Substitutions in a minibinder against a Rieske domain-containing protein

The target, a Rieske domain-containing protein from Pseudomonadales, has this sequence: MFVPLERLLNLEEGYRQRFLIKGLPIVLMVIEGKHILFEDRCPHQGASLFQGALTSDSIRCPRHGFEFDVHTGKAVNANCPELKLLNPAYERDRIGIDL

The starting design is an 88-residue helical minibinder: MKTEAEIIEEIFKGLLEIYGAEPALPVLERFFSLIRSGRLSPEAFAEIEAALRAQIAGAPDPEEAEKLYRFMLRVMRYLYRRQRRALQ

Computed backbone of the complex, before any changes:
């Protein structure tokens, strides 16, 4: 089942929005034209990453400073489980996820 | 299995239909042909950029046309950067 998140034409470089889909918090970002989707839950203790600073394609958890590569989900400055990346889906002029 | 570029091409063609910008189709076909062959030069990309803007400008809704152009150009630049990195 396709769940739409956003119109493709509203996506601009630096886009960052948070969505709550059936209890699952999700962040959609646009970085250098690429659409990036992940569960908005820091793998360390579940804090939201939505407000986290983005540097060199890594997002920094505001609670404990763990940093995760948004392209791979891998922690870059700690031994920590990976950020859960989601695959974007597309229908007509919308980006979303398939549930 | 479709490549990322093939998926994007299908999405772009659908967007041309949705927003009434079908005259831009030959421009998109040229872009994706050059991307697939790894032969998209900076000069050819500049020509494609200008042609795309010109063809999309004829679409019925000027505000949506501008958003469509900006969206497509951003994604095309992403594909272009990937092509160039793959050649290094």
């Amino acid at each position: 089942m396709f769940v739409p998140l956003e119109r493709l034409l509203n996506l601009e470089e630096g886009y960052r929005q948070r969505f709550l889909i059936k209890g699952l918090p999700i962040v959609l970002m646009v970085i250098e034209g690429k659409h990036i989707l992940f569960e908005d839950r820091c793998p360390h203790q579940g804090a939201s990453l939505f407000q986290g600073a983005l540097t060199s394609d890594s997002i920094r958890c505001p609670r404990h400073g763990f940093e995760f590569d948004v392209h791979t989900g891998k922690a870059v400055n700690a031994n920590c489980p990976e950020l859960k990346l989601l695959n974007p889906a597309y229908e007509r002029d919308r980006i979303g996820i398939d549930l | 299995m479709k490549t990322e570029a093939e998926i994007i091409e299908e999405i772009f063609k659908g967007l041309l239909e949705i927003y009434g910008a079908e005259p831009a189709l030959p421009v998109l076909e040229r872009f994706f042909s050059l991307i697939r062959s790894g032969r998209l030069s900076p000069e050819a990309f500049a020509e494609i950029e200008a042609a795309l803007r010109a063809q999309i400008a004829g679409a019925p809704d000027p505000e949506e046309a501008e958003k469509l152009y900006r969206f497509m150009l951003r994604v095309m630049r992403y594909l272009y950067r990937r092509q160039r990195r793959a050649l290094q």

The binder meets the site with its first and fourth helices. Helix 1 lies against the target's Arg7, Leu8, Leu9, Tyr90, Arg92 and Asp93. Helix 4 shares the first three of these, then continues past the target's loop at Leu11 to Glu13 and its stretch from Glu32 to His35. The site thus offers hydrophobic side chains, charges and exposed backbone.

All structures and outcomes here are computed, with each modelled complex judged at its interface, and none is measured. Substitutions always refer to the binder. Each mutant is built on and compared with the parent sequence, meaning the best design so far.

The first mutant is Gly14→Leu, at a helix 1 position with no steady target contact. With leucine in place, predicted binding falls. The new side chain does reach the target's Arg92, but an added contact need not be a useful one. It may crowd the arginine or bring a nonpolar group too near its charge.

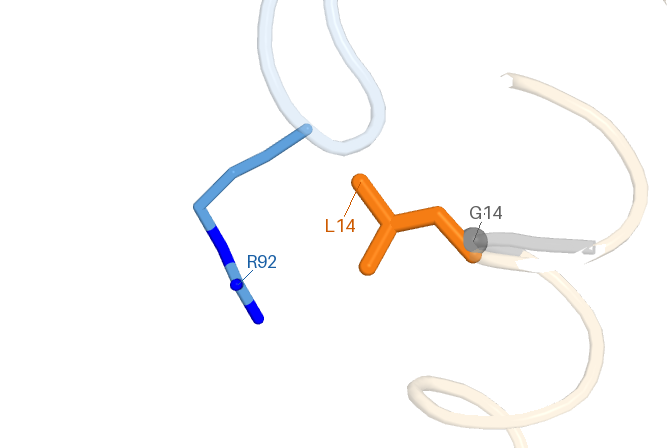
Gly14→Leu beside the target's Arg92, with the old side chain in gray, the new one in orange and the target in blue. Only one of the repeated predictions is pictured each time, with dashes for its possible hydrogen bonds; the text follows the consensus of the predictions, so the two can differ.

Next comes Leu15→Val/Glu64→Asp/Tyr78→Arg. In helix 1, Leu15 touches the target's Leu8 and Asp93. In helix 4, Glu64 forms a salt bridge with the target's Arg7, and Tyr78 lies against its Gly33 and Lys34. Computationally, this mutant binds less well than the parent. Val15 loses Leu8, Asp64 trades the salt bridge for contact with Leu9, and Arg78 keeps the tyrosine's neighbors. The binder's Leu68, Phe71 and Arg81 also lose contacts, suggesting that the changes together unsettle helix 4.

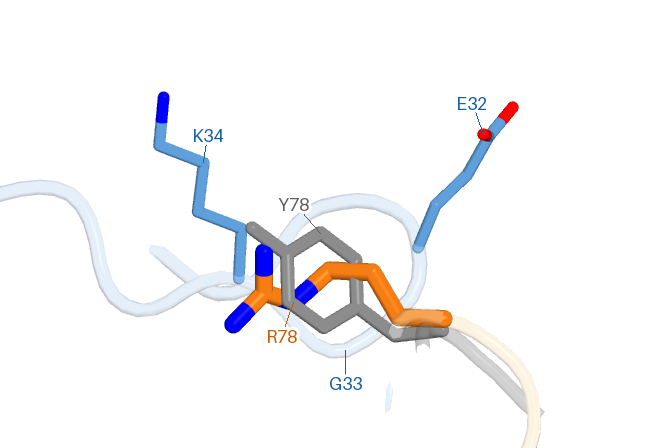
Tyr78→Arg with the target's Glu32, Gly33 and Lys34.

In Ile11→Arg/Phe71→Tyr/Leu73→Val, Ile11 of helix 1 rests on the target's Tyr90, Phe71 of helix 4 meets its Leu8 and His35, and nearby Leu73 has no steady contact. This mutant is predicted to outperform the parent and becomes the new parent sequence. Arg11 reaches both Leu8 and Tyr90, Tyr71 keeps the ring's contacts, and Val73 stays off the target. The binder's Arg81 also gains a salt bridge to the target's Glu32. Arginine's long hydrocarbon stem may help with packing, but no single substitution can take the credit.

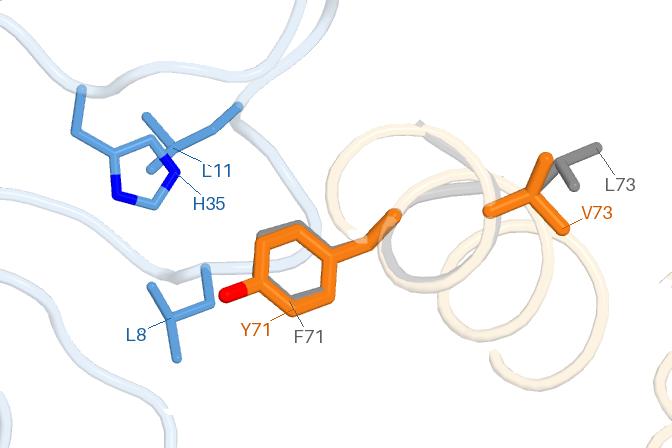
Phe71→Tyr and Leu73→Val with the target's Leu8, Leu11 and His35.

Val75→Gln changes a helix 4 residue that only grazes the target's Gly33. Introducing it increases predicted affinity, and it is carried forward. Gln75 makes a hydrogen bond to the backbone of Gly33. Glycine leaves its backbone accessible, and a long side chain ending in an amide can use it as valine cannot, which is the likely source of the gain.

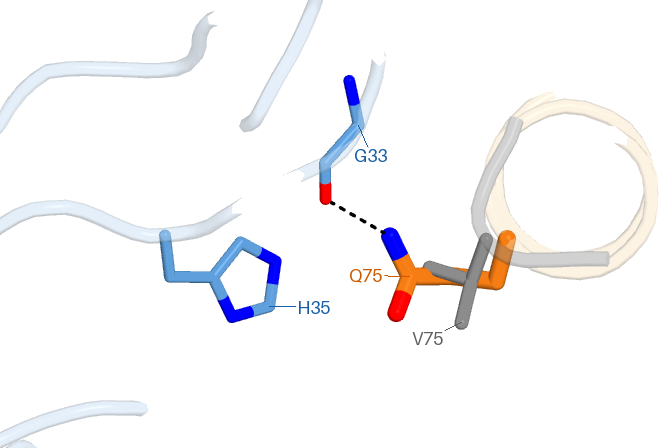
Val75→Gln with the target's Gly33 and His35.

Arg11→Ile/Tyr71→Phe/Gln75→Val restores three starting residues. In the parent, Arg11 touches the target's Leu8 and Tyr90, Tyr71 is now modelled against Leu8 and Leu9, and Gln75 bonds to Gly33. With these reversions, predicted binding drops. Ile11 retains only Tyr90, Phe71 meets Leu8 and His35, and Val75 has no steady contact. Losing the backbone hydrogen bond probably contributes, consistent with the previous mutant.

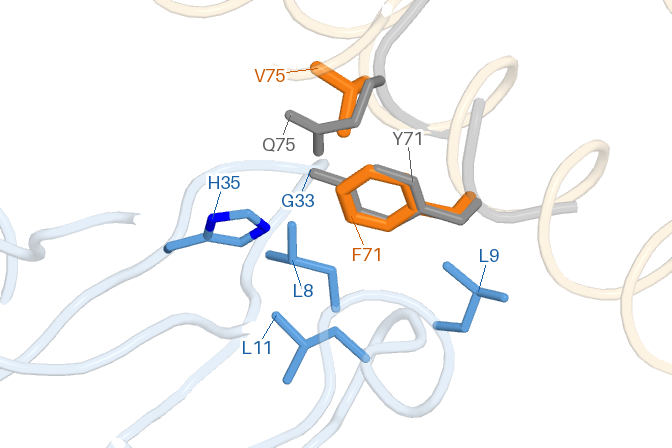
Tyr71→Phe and Gln75→Val with the target's Leu8, Leu9, Leu11, Gly33 and His35.

Arg82→Glu reverses a charge on helix 4, at a position without a steady target partner. Computationally, it binds comparably to the parent, which is retained. Glu82 finds no partner either, so the charge here seems to matter little.

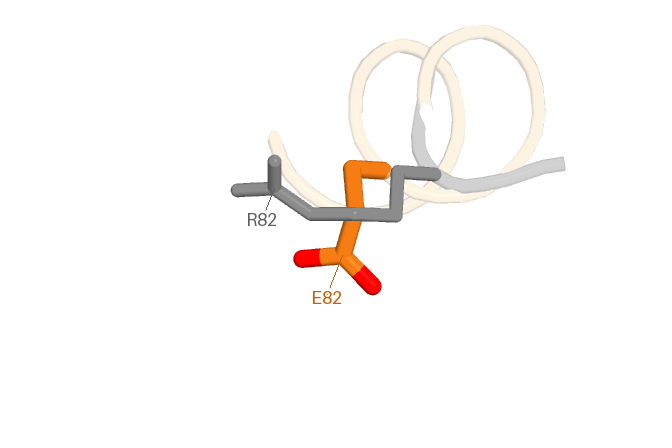
Arg82→Glu, with no target residue near enough to draw.

Glu64→Asp/Leu68→Val/Arg81→Phe spans helix 4. Glu64 pairs with the target's Arg7, Leu68 touches its Leu9, and Arg81 lies against its Glu32 and hydrogen-bonds to that residue's backbone. The mutant is predicted to underperform the parent by a wide margin. Val68 still touches Leu9, but Asp64 and Phe81 have no steady contacts, so polar anchors at both ends are gone. Aspartate has now missed Arg7 twice, probably because it is one carbon shorter than glutamate, and phenylalanine has no side-chain hydrogen bond donor.

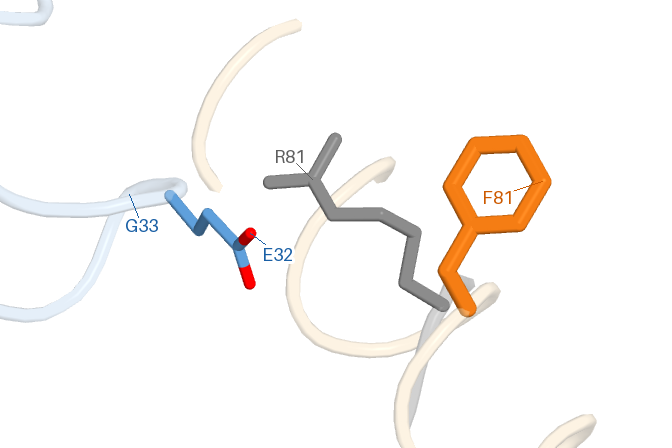
Arg81→Phe with the target's Glu32 and Gly33.

Ile7→Arg/Ile35→Leu/Arg82→Glu alters helices 1, 2 and 4 at positions that make no steady target contact. Introducing the set raises predicted affinity, and this mutant becomes the parent sequence. None of the new residues steadily touches the target, so contacts do not explain the gain. Arg82→Glu was neutral alone, which tentatively points to the other two or to the combination.

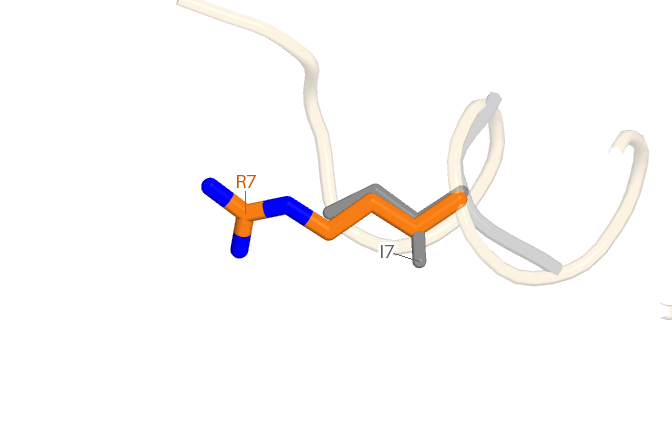
Ile7→Arg, with no target residue close enough to appear.

Arg85→Thr replaces a residue near the end of helix 4 that forms a salt bridge with the target's Glu32. With threonine there, predicted binding stays level, and the parent is kept. Thr85 makes no steady contact. The bridge may be dispensable because it is peripheral and the binder's Arg81 already engages the same glutamate.

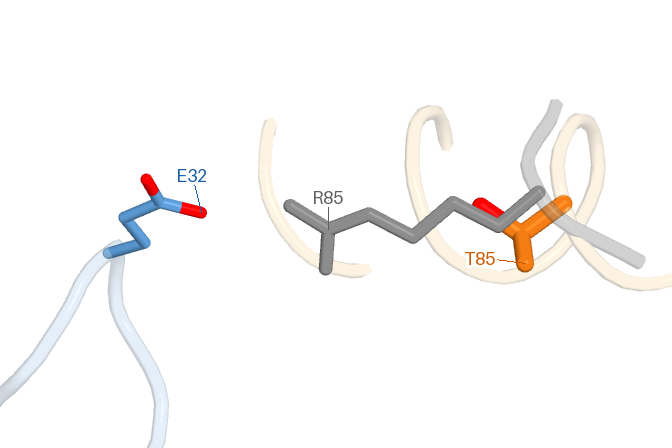
Arg85→Thr with the target's Glu32.

In Leu15→Phe/Arg74→Lys/Gln75→Pro, Leu15 sits against the target's Leu8 and Asp93. Arg74, in helix 4, hydrogen-bonds to the backbone of the target's Leu11 and touches its Glu12, while Gln75 bonds to Gly33. Computationally, this mutant binds far worse than the parent. The model cannot place it reliably, so new contacts are unknown. Proline tends to disrupt a helix, phenylalanine may be too bulky, and lysine lacks arginine's broad hydrogen-bonding group; any of these could contribute.

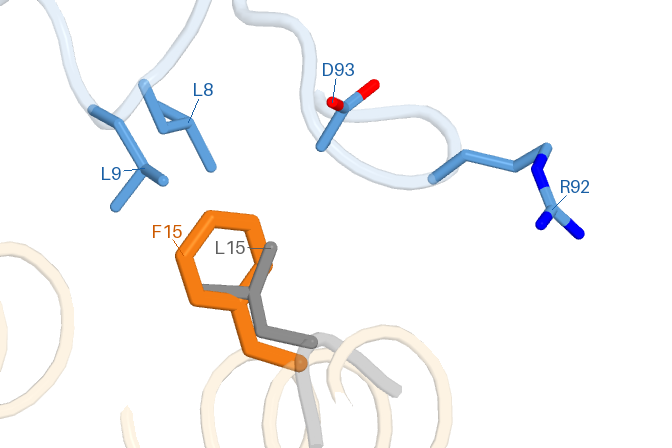
Leu15→Phe with the target's Leu8, Leu9, Arg92 and Asp93.

Tyr19→Phe/Arg74→Glu/Gln75→Met changes three hydrogen-bonding residues. Tyr19, in helix 1, bonds to the target's Arg7 and Asp93 and leans on its Leu9, while Arg74 and Gln75 hold the target backbone at Leu11 and Gly33. The mutant is predicted to fall short of the parent. Phe19 keeps the packing but has no hydroxyl to bond with, Glu74 loses contact, and Met75 touches His35 instead. The binder's Ile18 also slips off Asp93. Nonpolar contact seems a poor replacement for these bonds, and the target's Glu12 may repel Glu74.

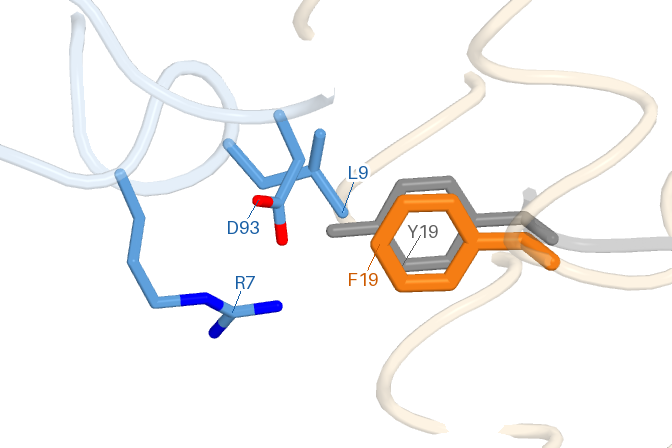
Tyr19→Phe with the target's Arg7, Leu9 and Asp93.

Arg11→Met/Leu15→Thr/Tyr78→His changes both residues of helix 1 that touch the target's Leu8, plus the ring lying over its Gly33 and Lys34. Introducing these substitutions sharply decreases predicted affinity. Met11 and His78 keep their predecessors' partners, and the binder's Arg7 reaches the target's Tyr90, but Thr15 loses Leu8, as valine did. A short, branched residue at position 15 probably leaves a gap, though that alone may not explain so large a drop.

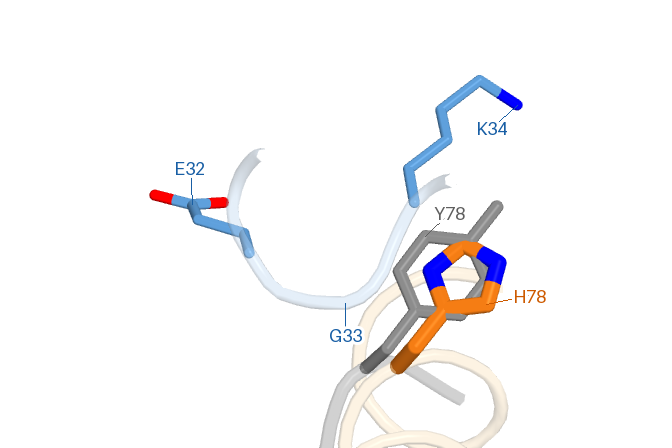
Tyr78→His with the target's Glu32, Gly33 and Lys34.

Met1→Gln/Arg11→Ile/Glu82→Arg combines two positions lacking steady contacts, one at the amino terminus, with the arginine that touches the target's Leu8 and Tyr90. With all three in place, predicted binding holds steady, and the parent stands. Gln1 and Arg82 stay off the target. Ile11 touches only Tyr90, which the binder's Arg7 now also meets, perhaps compensating. Arginine at position 11 therefore looks replaceable in this background.

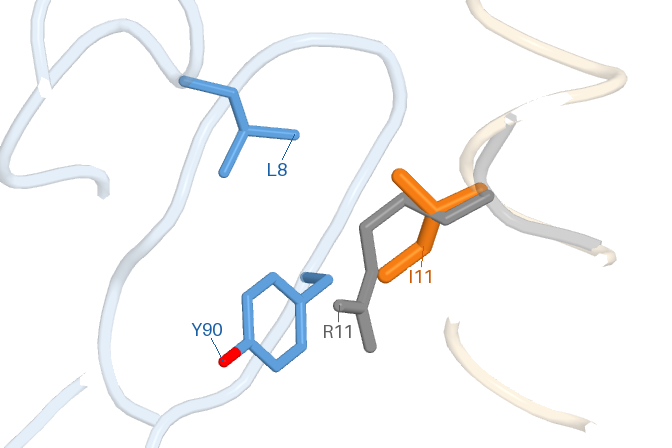
Arg11→Ile with the target's Leu8 and Tyr90.

Leu68→Ile swaps one isomer for another against the target's Leu9. Computationally, the mutant compares unfavorably with the parent. Ile68 still touches Leu9, and the binder's Lys67 is no longer close to the like charge of the target's Arg7, which ought to help if anything. The contacts therefore do not explain the loss. Isoleucine branches nearer the backbone and may fit the helix or the leucine surface less well.

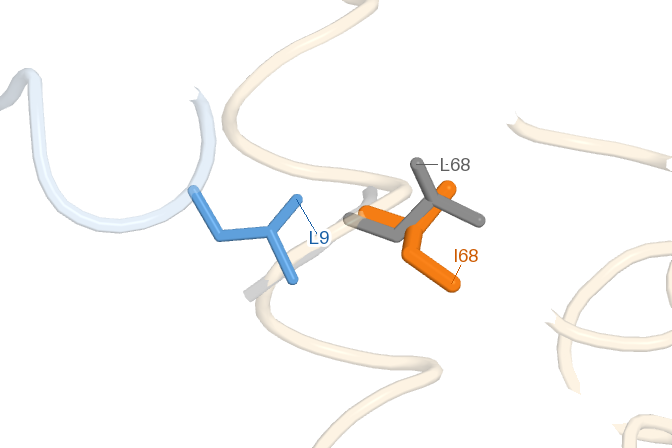
Leu68→Ile with the target's Leu9.

Arg70→His replaces a helix 4 residue that only brushes the target's Glu12. This mutant is predicted to match the parent, which is again kept. His70 has no steady contact, suggesting that the arginine's glancing approach to an opposite charge contributes little.

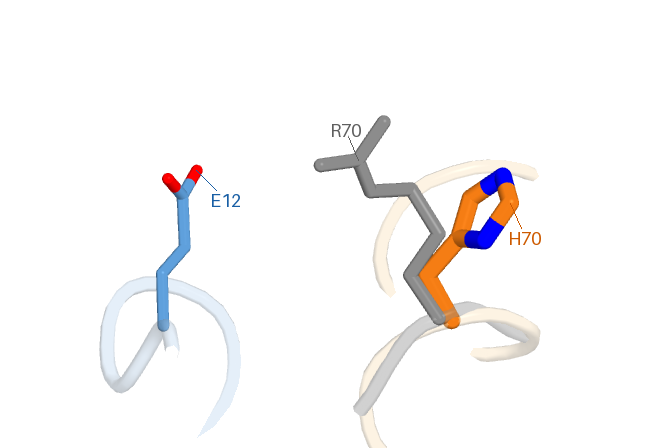
Arg70→His with the target's Glu12.

Ala46→Glu/Ala51→Arg/Arg53→Glu redistributes charge on helix 3, where none of the three steadily touches the target. Introducing them leaves predicted affinity about the same, and they are not carried forward. The new residues also stay clear of the target, which probably explains the tolerance.

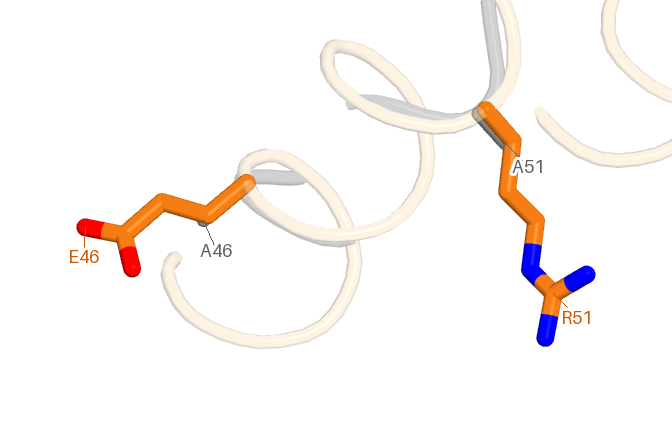
Ala46→Glu and Ala51→Arg, with no target residue near enough to draw.

Tyr71→Phe/Met72→Arg/Gln75→Thr alters the middle of helix 4. Tyr71 meets the target's Leu8 and His35, Met72 has no steady target contact, and Gln75 bonds to Gly33. With these substitutions, predicted binding falls steeply, and no trustworthy complex emerges. Phenylalanine at position 71 was accommodated in earlier designs, so suspicion falls more on the others. Threonine may be too short to reach Gly33, and Arg72 may disturb the binder's own packing.

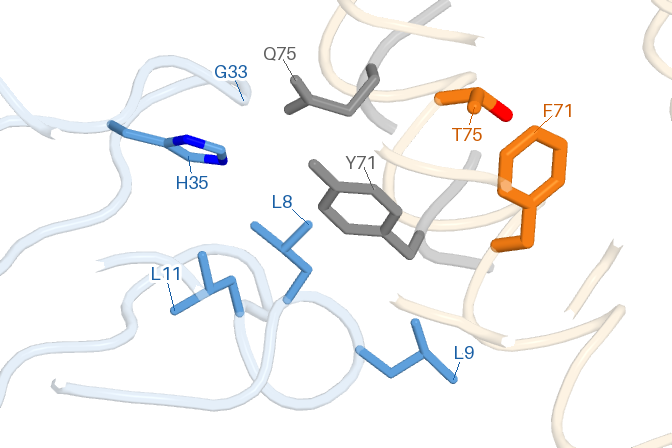
Tyr71→Phe and Gln75→Thr, overlaid on the parent's pose, with the target's Leu8, Leu9, Leu11, Gly33 and His35.

In Arg11→Phe/Tyr19→Phe/Arg74→Asn, Arg11 touches the target's Leu8 and Tyr90, Tyr19 bonds to its Arg7 and Asp93, and Arg74 holds its Leu11 backbone. Computationally, this mutant binds much less well than the parent, and its position on the target is uncertain. Losing the tyrosine hydroxyl and shortening residue 74 plausibly weakens both helices' hold, although the new ring at position 11 could also interfere.

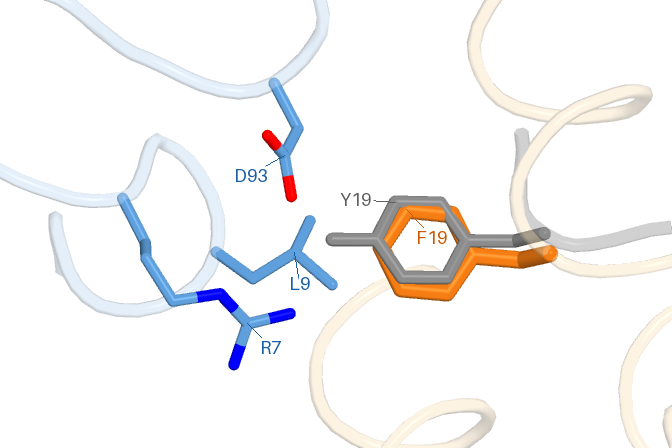
Tyr19→Phe with the target's Arg7, Leu9 and Asp93.

The best design overall carries Ile7→Arg/Ile11→Arg/Ile35→Leu/Phe71→Tyr/Leu73→Val/Val75→Gln/Arg82→Glu. It is predicted to bind far better than the starting design, with a confidently modelled interface.

Its sequence is: MKTEAERIEERFKGLLEIYGAEPALPVLERFFSLLRSGRLSPEAFAEIEAALRAQIAGAPDPEEAEKLYRYMVRQMRYLYREQRRALQ

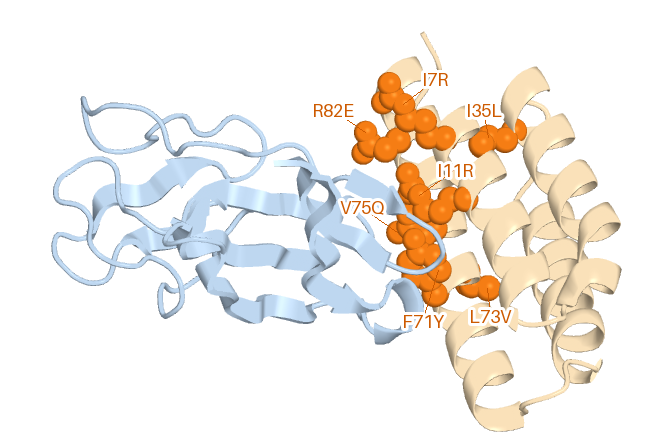
The whole final complex, with the target in pale blue, the binder in pale orange and side chains that differ from the start as orange spheres.

For this target, the predictions favor a fitted hydrophobic patch supported by long polar side chains. The patch covers the target's Leu8 and Leu9 with leucines at binder positions 15 and 68 and an aromatic ring at 71. The binder's Arg11, or isoleucine, covers the target's Tyr90, Ile18 meets its Arg92 and Asp93, and Tyr78 lies over its Gly33 and Lys34.

Among the polar positions, the clearest preference is for Gln75, which reaches the target's Gly33 backbone. The predictions also favor keeping the binder's Tyr19 for the target's Arg7 and Asp93, Glu64 for Arg7, Arg74 for the Leu11 backbone and Arg81 for Glu32, although these were only ever changed in combination.

Binder positions 70, 82 and 85 and the tested sites on helix 3 appear tolerant. The models disfavor leucine at 14, isoleucine at 68, and combinations that shorten residues 15 or 64, put proline into helix 4 or strip away the hydrogen bonds to the target's backbone.